The target is a TolA protein from Sphingomonadales, possibly a single domain of it.

Target sequence: MPASQIGASAKASLFQAVARQLRPHWRPVDGADREKLVSKIRFRLNPDGTLAGAPSLVGQRGETEANRAQAPRHAENAIRAVQLAAPFDLPPEYYEAWKTVTVDFDWNLSR

Starting minibinder sequence: QQEESESDELALLELFLEAVAEELDQVPDEDFDEFIDELVEAFYMLLTAGIEDGTIYLTLPGNQEVERRFLERIKREMRREARRARRRRRRRQ

Structure prediction before any mutation:
């Protein structure tokens, strides 16, 4: 089913399911300027929710002199969260919408 | 002018409530708070996630307190704006 045909309610449920399954495994780093680090992880899923290949670090931003030592661990922890969450339990009828996911692992939500 | 403002979130909330106005008008008073809780969760996810080019994009916050405060603020605003919208709609009928 094409993603463009999914209604807002179904989209919200899908996003919530992905976030809810990732959250227990996400371990942010500690330290000064930790709130500035964002690791962007892209991953693909098989129809059964297992990972289709390794998650990729597709970008990272917010490195400062104060958090530089923690930046690699931030990305490693983000990748680990995805690995630990799989297999994802997601509705098969919407597979085309969730077969590829990109997540910003961030300390904050809005500024 | 439409894109400037610290109140961009409120404008999006008003648009969201307009999109669900019929459902909102039909909710029994005793179910109103539960319905608002569902709308808050939906609005939060639509603000923090999306689908583009067949890919889900979302932000996962590590600070649960930031998320909790954000949701509580949205809930207060949603309750207020939803009641106003329902009163306006009922007056027009």
């Amino acid at each position: 089913m094409p993603a463009s045909q999914i209604g807002a309610s179904a989209k919200a449920s899908l996003f919530q399911a992905v976030a809810r399954q990732l959250r227990p495994h996400w371990r942010p780093v500690d330290g000064a300027d930790r709130e500035k680090l964002v690791s962007k992880i892209r991953f693909r899923l098989n129809p059964d929710g297992t990972l289709a290949g390794a998650p990729s670090l597709v970008g990272q931003r917010g490195e400062t002199e104060a958090n530089r030592a923690q930046a690699p661990r931030h990305a490693e922890n983000a990748i680990r969260a995805v690995q630990l969450a799989a297999p994802f339990d997601l509705p098969p009828e919407y597979y085309e919408a969730w077969k590829t996911v990109t997540v910003d692992f961030d300390w904050n939500l809005s500024r | 002018q439409q894109e400037e403002s610290e109140s961009d979130e409120l404008a999006l909330l008003e648009l969201f409530l307009e999109a669900v106005a019929e459902e909102l008008d039909q909710v029994p008073d005793e179910d109103f708070d539960e319905f608002i809780d569902e709308l808050v969760e939906a609005f939060y996810m639509l603000l923090t996630a999306g689908i583009e080019d067949g890919t889900i994009y979302l932000t996962l916050p590590g600070n649960q307190e930031v998320e909790r405060r954000f949701l509580e603020r949205i809930k207060r605003e949603m309750r207020r704006e939803a009641r106003r919208a329902r009163r306006r709609r009922r007056r027009r009928q």

All structures and binding effects described here come from computed models of the complex, not from measurements.

Should changing the binder's Thr59 to Gln and Asn63 to Ala be considered a gain for binding? No, predicted binding falls sharply, and no reliable binding mode emerges. Thr59, in the binder's second strand, rests against the target's Asp104 and Leu109, while Asn63, in the following loop, lies against the target's Trp107 and shares a backbone hydrogen bond with it. Losing threonine's strand-favoring shape or asparagine's packing could each be responsible.

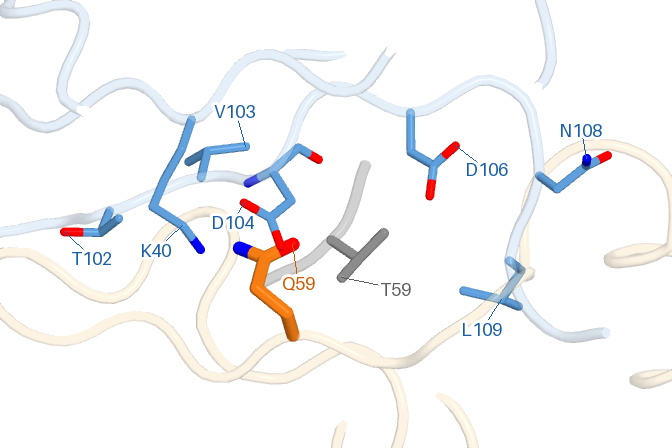
Thr59 to Gln, overlaid on the parent pose near the target's Asp104 and Leu109, with the old side chain gray, the new one orange and target residues blue. Only one of the repeated predictions is pictured each time, with dashes for its possible hydrogen bonds; a bond that most other predictions lack is treated as absent in the text.

What do Leu60 to Phe and Asn63 to Phe do to the interaction with the target? They are predicted to loosen it greatly, leaving the placement uncertain. Leu60 sits among the target's Ala19, Leu22, Arg23, Trp26 and Phe105, and its backbone pairs with the target's Asp104 and Asp106. A rigid ring may fit poorly here or in place of Asn63.

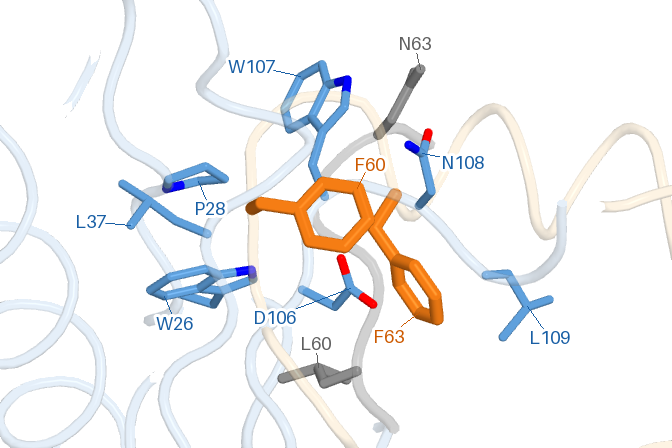
Leu60 to Phe and Asn63 to Phe, overlaid on the parent pose near the target's Trp26 and Trp107.

What consequence would you predict for target engagement from Thr55 to Glu and Pro61 to Val? Probably stronger engagement, and this variant becomes the parent sequence. At one end of the second strand, Glu55 keeps threonine's contact with the target's Thr100, gives up Val101 and adds a salt bridge to Arg42. At the other, Val61 still touches the target's Leu109 and gains a backbone hydrogen bond to Arg23. Charge pairing and valine's preference for strands could both help, although the binder's Glu41 and Tyr44 lose contacts.

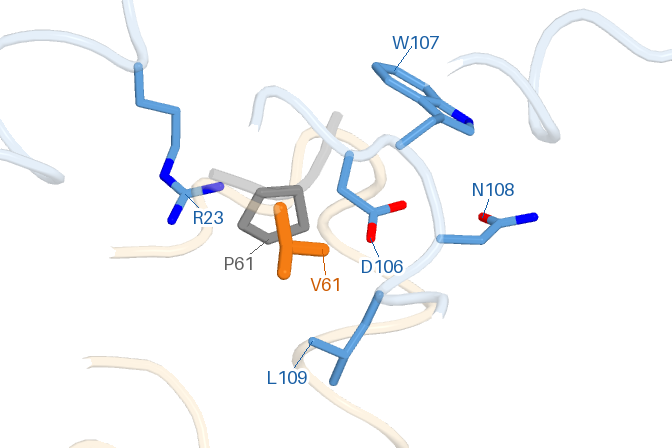
Pro61 to Val beside the target's Arg23 and Leu109.

Could you say whether Glu55 to Leu and Glu67 to Asp are favorable for binding? They are predicted to be very unfavorable, and the model finds no convincing complex. Leucine cannot keep the salt bridge to the target's Arg42. In the third helix, the shorter aspartate may fall short of Glu67's partner, the target's Arg23.

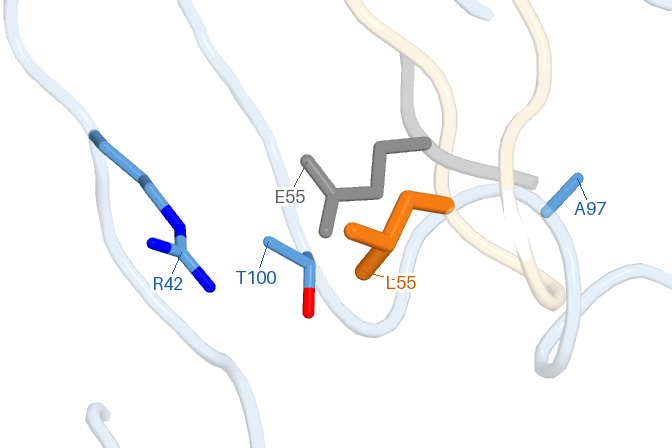
Glu55 to Leu near the target's Arg42 and Thr100.

Would you estimate that Gln64 to Arg and Val66 to Glu improve, impair or maintain binding? They likely maintain it, and the parent sequence stays. Both lie in the third helix. Glu66 trades valine's contact with the target's Asn108 for packing on Leu109 and a hydrogen bond to its backbone. Arg64 lies against the target's Arg23, which glutamine only grazes, but brings like charges together, so gains and costs may cancel.

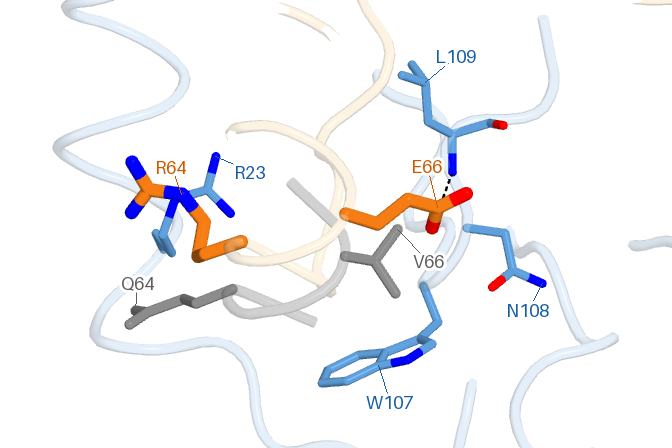
Val66 to Glu and Gln64 to Arg near the target's Leu109 and Arg23.

Should Thr59 to Ile with Leu60 to Arg count as a gain-of-binding variant? No, it is predicted to lose heavily, with no dependable pose. Isoleucine removes a hydroxyl beside the target's Asp106. Arginine brings a charge into Leu60's largely nonpolar pocket, near the target's Arg23, which seems the bigger liability.

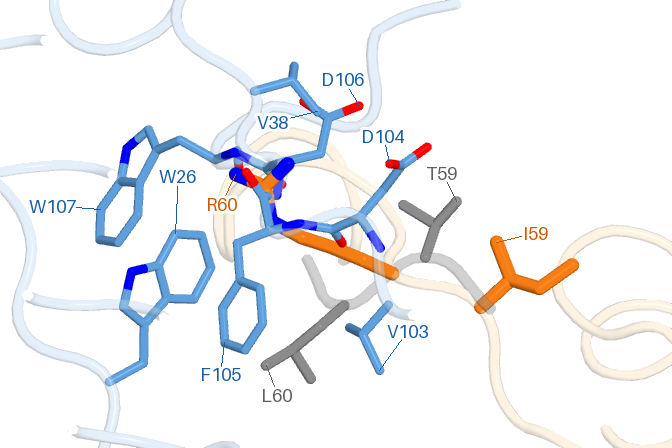
Leu60 to Arg and Thr59 to Ile, overlaid on the parent pose near the target's Trp26, Phe105 and Asp106.

How do Ile56 to Thr and Leu60 to Tyr affect the interaction? They loosen it severely in the model, which cannot place the binder with confidence. From the second strand, Ile56 reaches the target's Phe15, Ala97, Trp98 and Val101, a greasy patch that the smaller, polar threonine should cover less well. Tyrosine, like phenylalanine, may be too bulky at position 60.

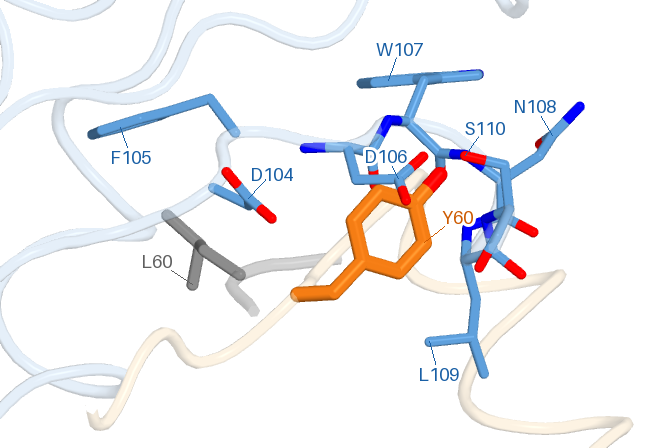
Leu60 to Tyr, overlaid on the parent pose near the target's Phe105 and Trp107.

What would you predict for engagement after Ala19 to Glu and Val66 to Glu? Probably stronger engagement, and both changes enter the parent sequence. Glu66 again touches the target's Leu109 and hydrogen-bonds to its backbone, which valine's side chain cannot do. The binder's Glu41 and Tyr44 also regain the target's Gln16 and Leu109. Binder position 19, in the first helix, makes no lasting contact before or after. Since Glu66 brought no net gain alongside Arg64, the credit remains with the pair.

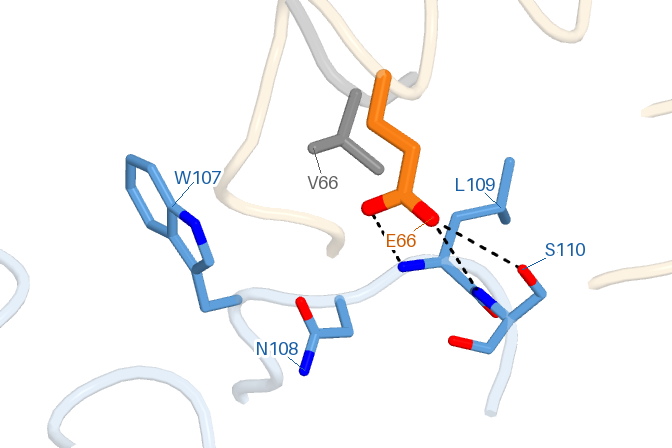
Val66 to Glu beside the target's Asn108 and Leu109.

Are Ile51 to Phe and Phe70 to Trp favorable changes? No, they are predicted to be unfavorable. In the first strand, Phe51 keeps the target's Ala3, Lys11 and Phe15 and adds Ala97, while Trp70 in the third helix still meets the target's Leu109. However, the binder's Leu58 loses the target's Phe15. The extra bulk may disturb neighboring packing.

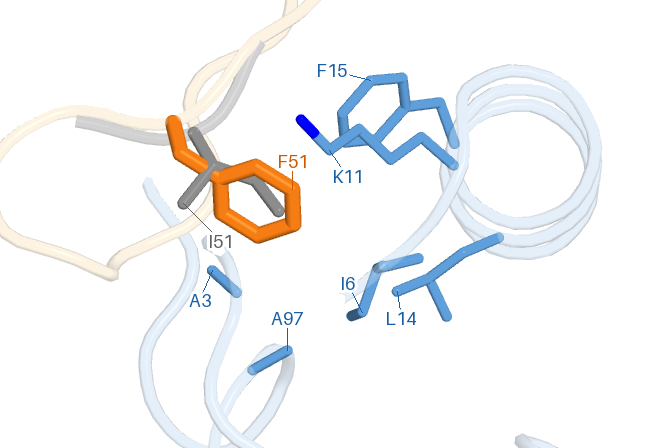
Ile51 to Phe near the target's Lys11, Phe15 and Ala97.

Do Glu41 to Asp and Val61 to Ala improve, impair or maintain binding? They likely impair it greatly. In the second helix, the shorter Asp41 loses the hydrogen bond to the target's Gln16. Ala61 keeps valine's contacts but is less suited to a strand, and Leu58 slips off the target's Phe15. These modest differences do not fully explain so large a drop.

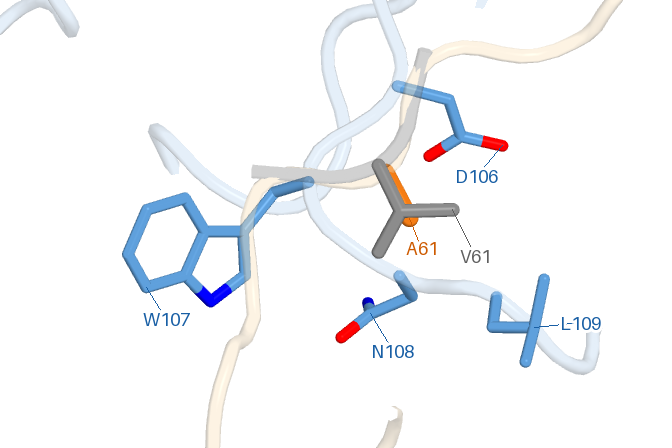
Val61 to Ala near the target's Trp107 and Leu109.

Should Leu46 to Gln with Glu67 to Val be considered a gain? No, predicted binding collapses, and no trustworthy arrangement remains. Leu46, in the second helix, only brushes the target's Ala8, Lys11, Ala12 and Phe15, and glutamine makes that edge more polar. Valine removes the salt bridge to the target's Arg23 and is a poor helix former.

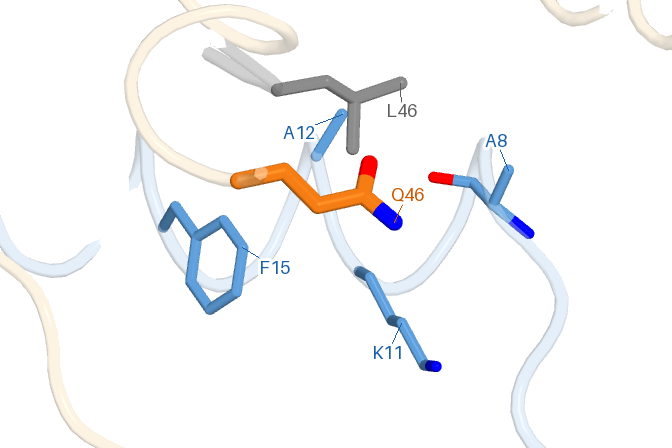
Leu46 to Gln near the target's Ala12 and Phe15.

What do Ala49 to Phe and Gly54 to Ala do to the interaction? They are expected to loosen it drastically, leaving the pose unresolved. Ala49, in the first strand, lies against the target's Phe15, perhaps with no room for a ring. Gly54 skims the target's Ala3, Glu96 and Ala97 from the loop between the strands, where the turn may need glycine's flexibility.

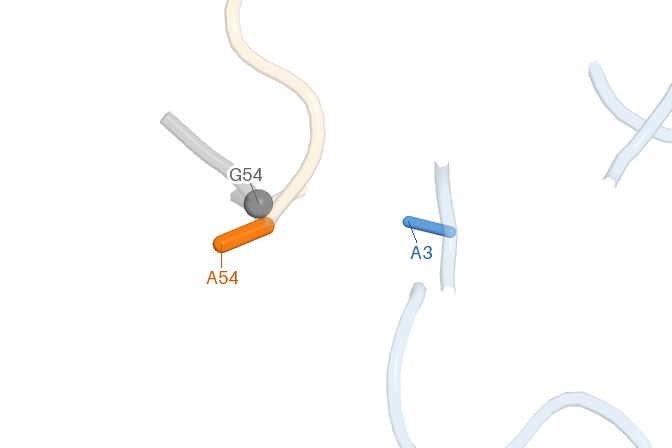
Gly54 to Ala near the target's Ala3.

What follows for engagement from Tyr44 to Phe and Leu58 to Arg? Probably far weaker engagement, with no credible docking. Phenylalanine keeps the second-helix ring that meets the target's Leu109, dropping only a hydroxyl. Arginine looks more disruptive, putting a charge where Leu58 nestles against the target's Phe15, Ala19 and Val103.

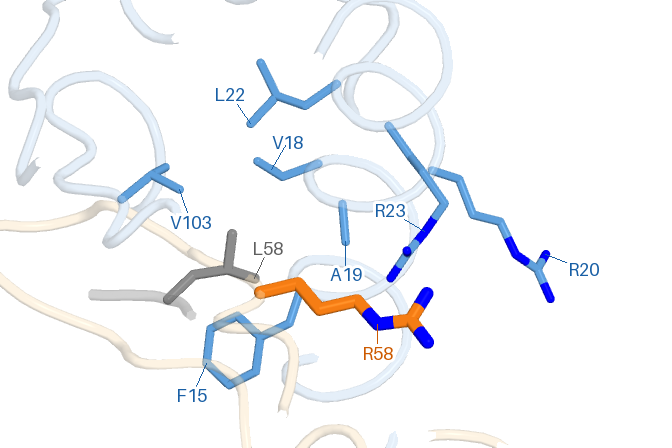
Leu58 to Arg, overlaid on the parent pose near the target's Phe15, Ala19 and Val103.

Could you say whether Leu60 to Glu and Asn63 to Leu favor binding? No, they are predicted to be strongly unfavorable, and the binder shifts position. Glu60 abandons the pocket and backbone pairing and ends up near the target's Asp106, which shares its negative charge. Leu63 loses hold of the target's Trp107. New contacts from the first helix do not appear to compensate.

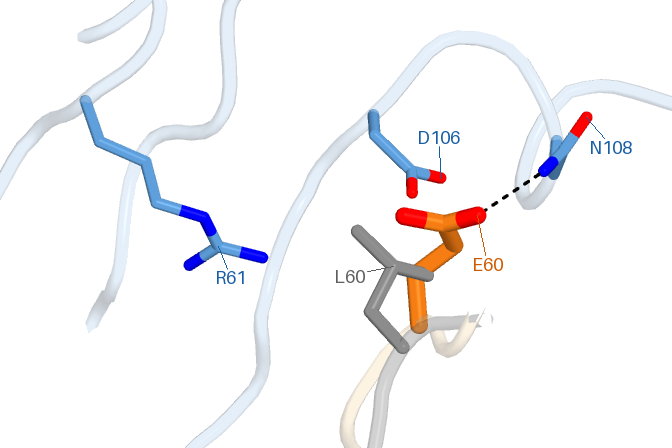
Leu60 to Glu, with the old binder overlaid on the new pose, near the target's Asp106 and Asn108.

Would you expect Thr48 to Val and Gln64 to Arg to improve, impair or maintain binding? They likely improve it, and both join the parent sequence. Val48, in the second helix, is no more than a glancing neighbor of the target's Leu109, like threonine before it. Arg64 again lies against the target's Arg23, where the nearby Glu67 may temper the repulsion. Leu46 gains the target's Ala12, while Leu58 loses Val103. The contacts offer no clear reason for the gain.

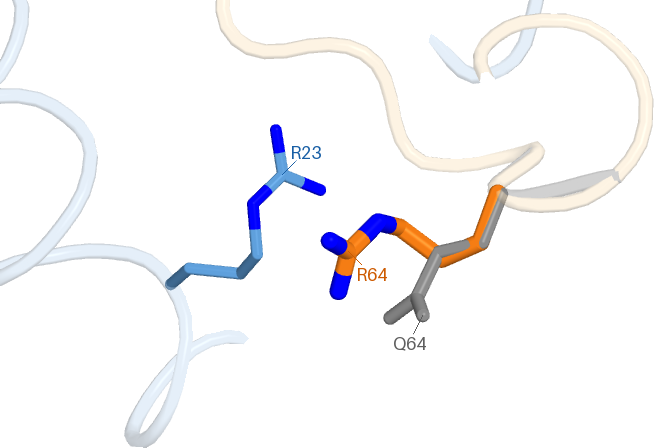
Gln64 to Arg beside the target's Arg23.

Should Glu3 to Leu with Ala42 to Gln be considered a gain-of-binding variant? No, the predicted effect is neutral, and neither change is kept. Binder position 3, in the first helix, stays clear of the target. In the second helix, Gln42 reaches the target's Ser9 and Ala12, where alanine only grazes Ala12, but this peripheral contact seems to add little.

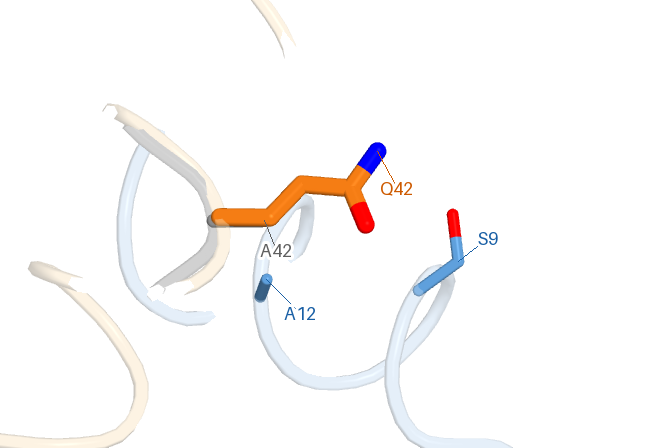
Ala42 to Gln beside the target's Ser9 and Ala12.

The best design, predicted to bind far better than the start, carries Ala19 to Glu, Thr48 to Val, Thr55 to Glu, Pro61 to Val, Gln64 to Arg and Val66 to Glu.

Final sequence: QQEESESDELALLELFLEEVAEELDQVPDEDFDEFIDELVEAFYMLLVAGIEDGEIYLTLVGNREEERRFLERIKREMRREARRARRRRRRRQ

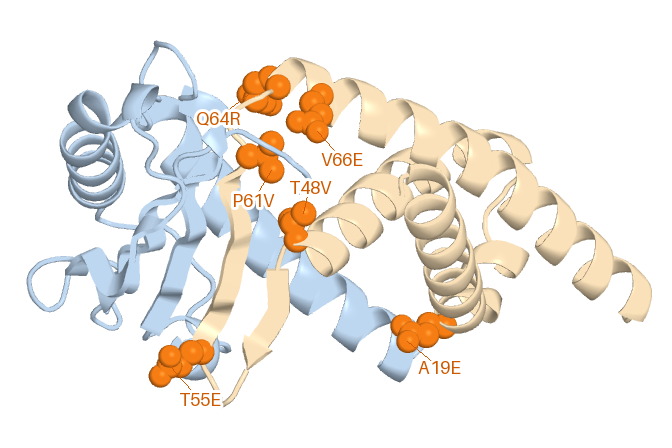
The final complex, with the target pale blue, the binder pale orange and side chains that differ from the start as orange spheres.

The predictions favor a binder strand and loop whose backbone pairs with the target from Thr100 to Trp107. Ile56, Leu58 and Leu60 supply medium-sized aliphatic side chains to the nonpolar surface around the target's Phe15, Leu22, Trp26 and Trp98. Met45, Leu46, Ala49 and Ile51 help enclose the target's Phe15, while Tyr44, Val61 and Phe70 cover its Leu109.

Around this core, the models favor glutamates at binder positions 41, 55, 66 and 67, reaching the target's Gln16, Arg42, Leu109 backbone and Arg23, respectively. They also favor keeping Gly54, Thr59 and Asn63. They disfavor charge at 58 or 60, larger aromatic side chains at 49, 51, 60 or 70, and shortening Glu41 or Glu67. Because every change comes paired with another, each single-position preference is an inference.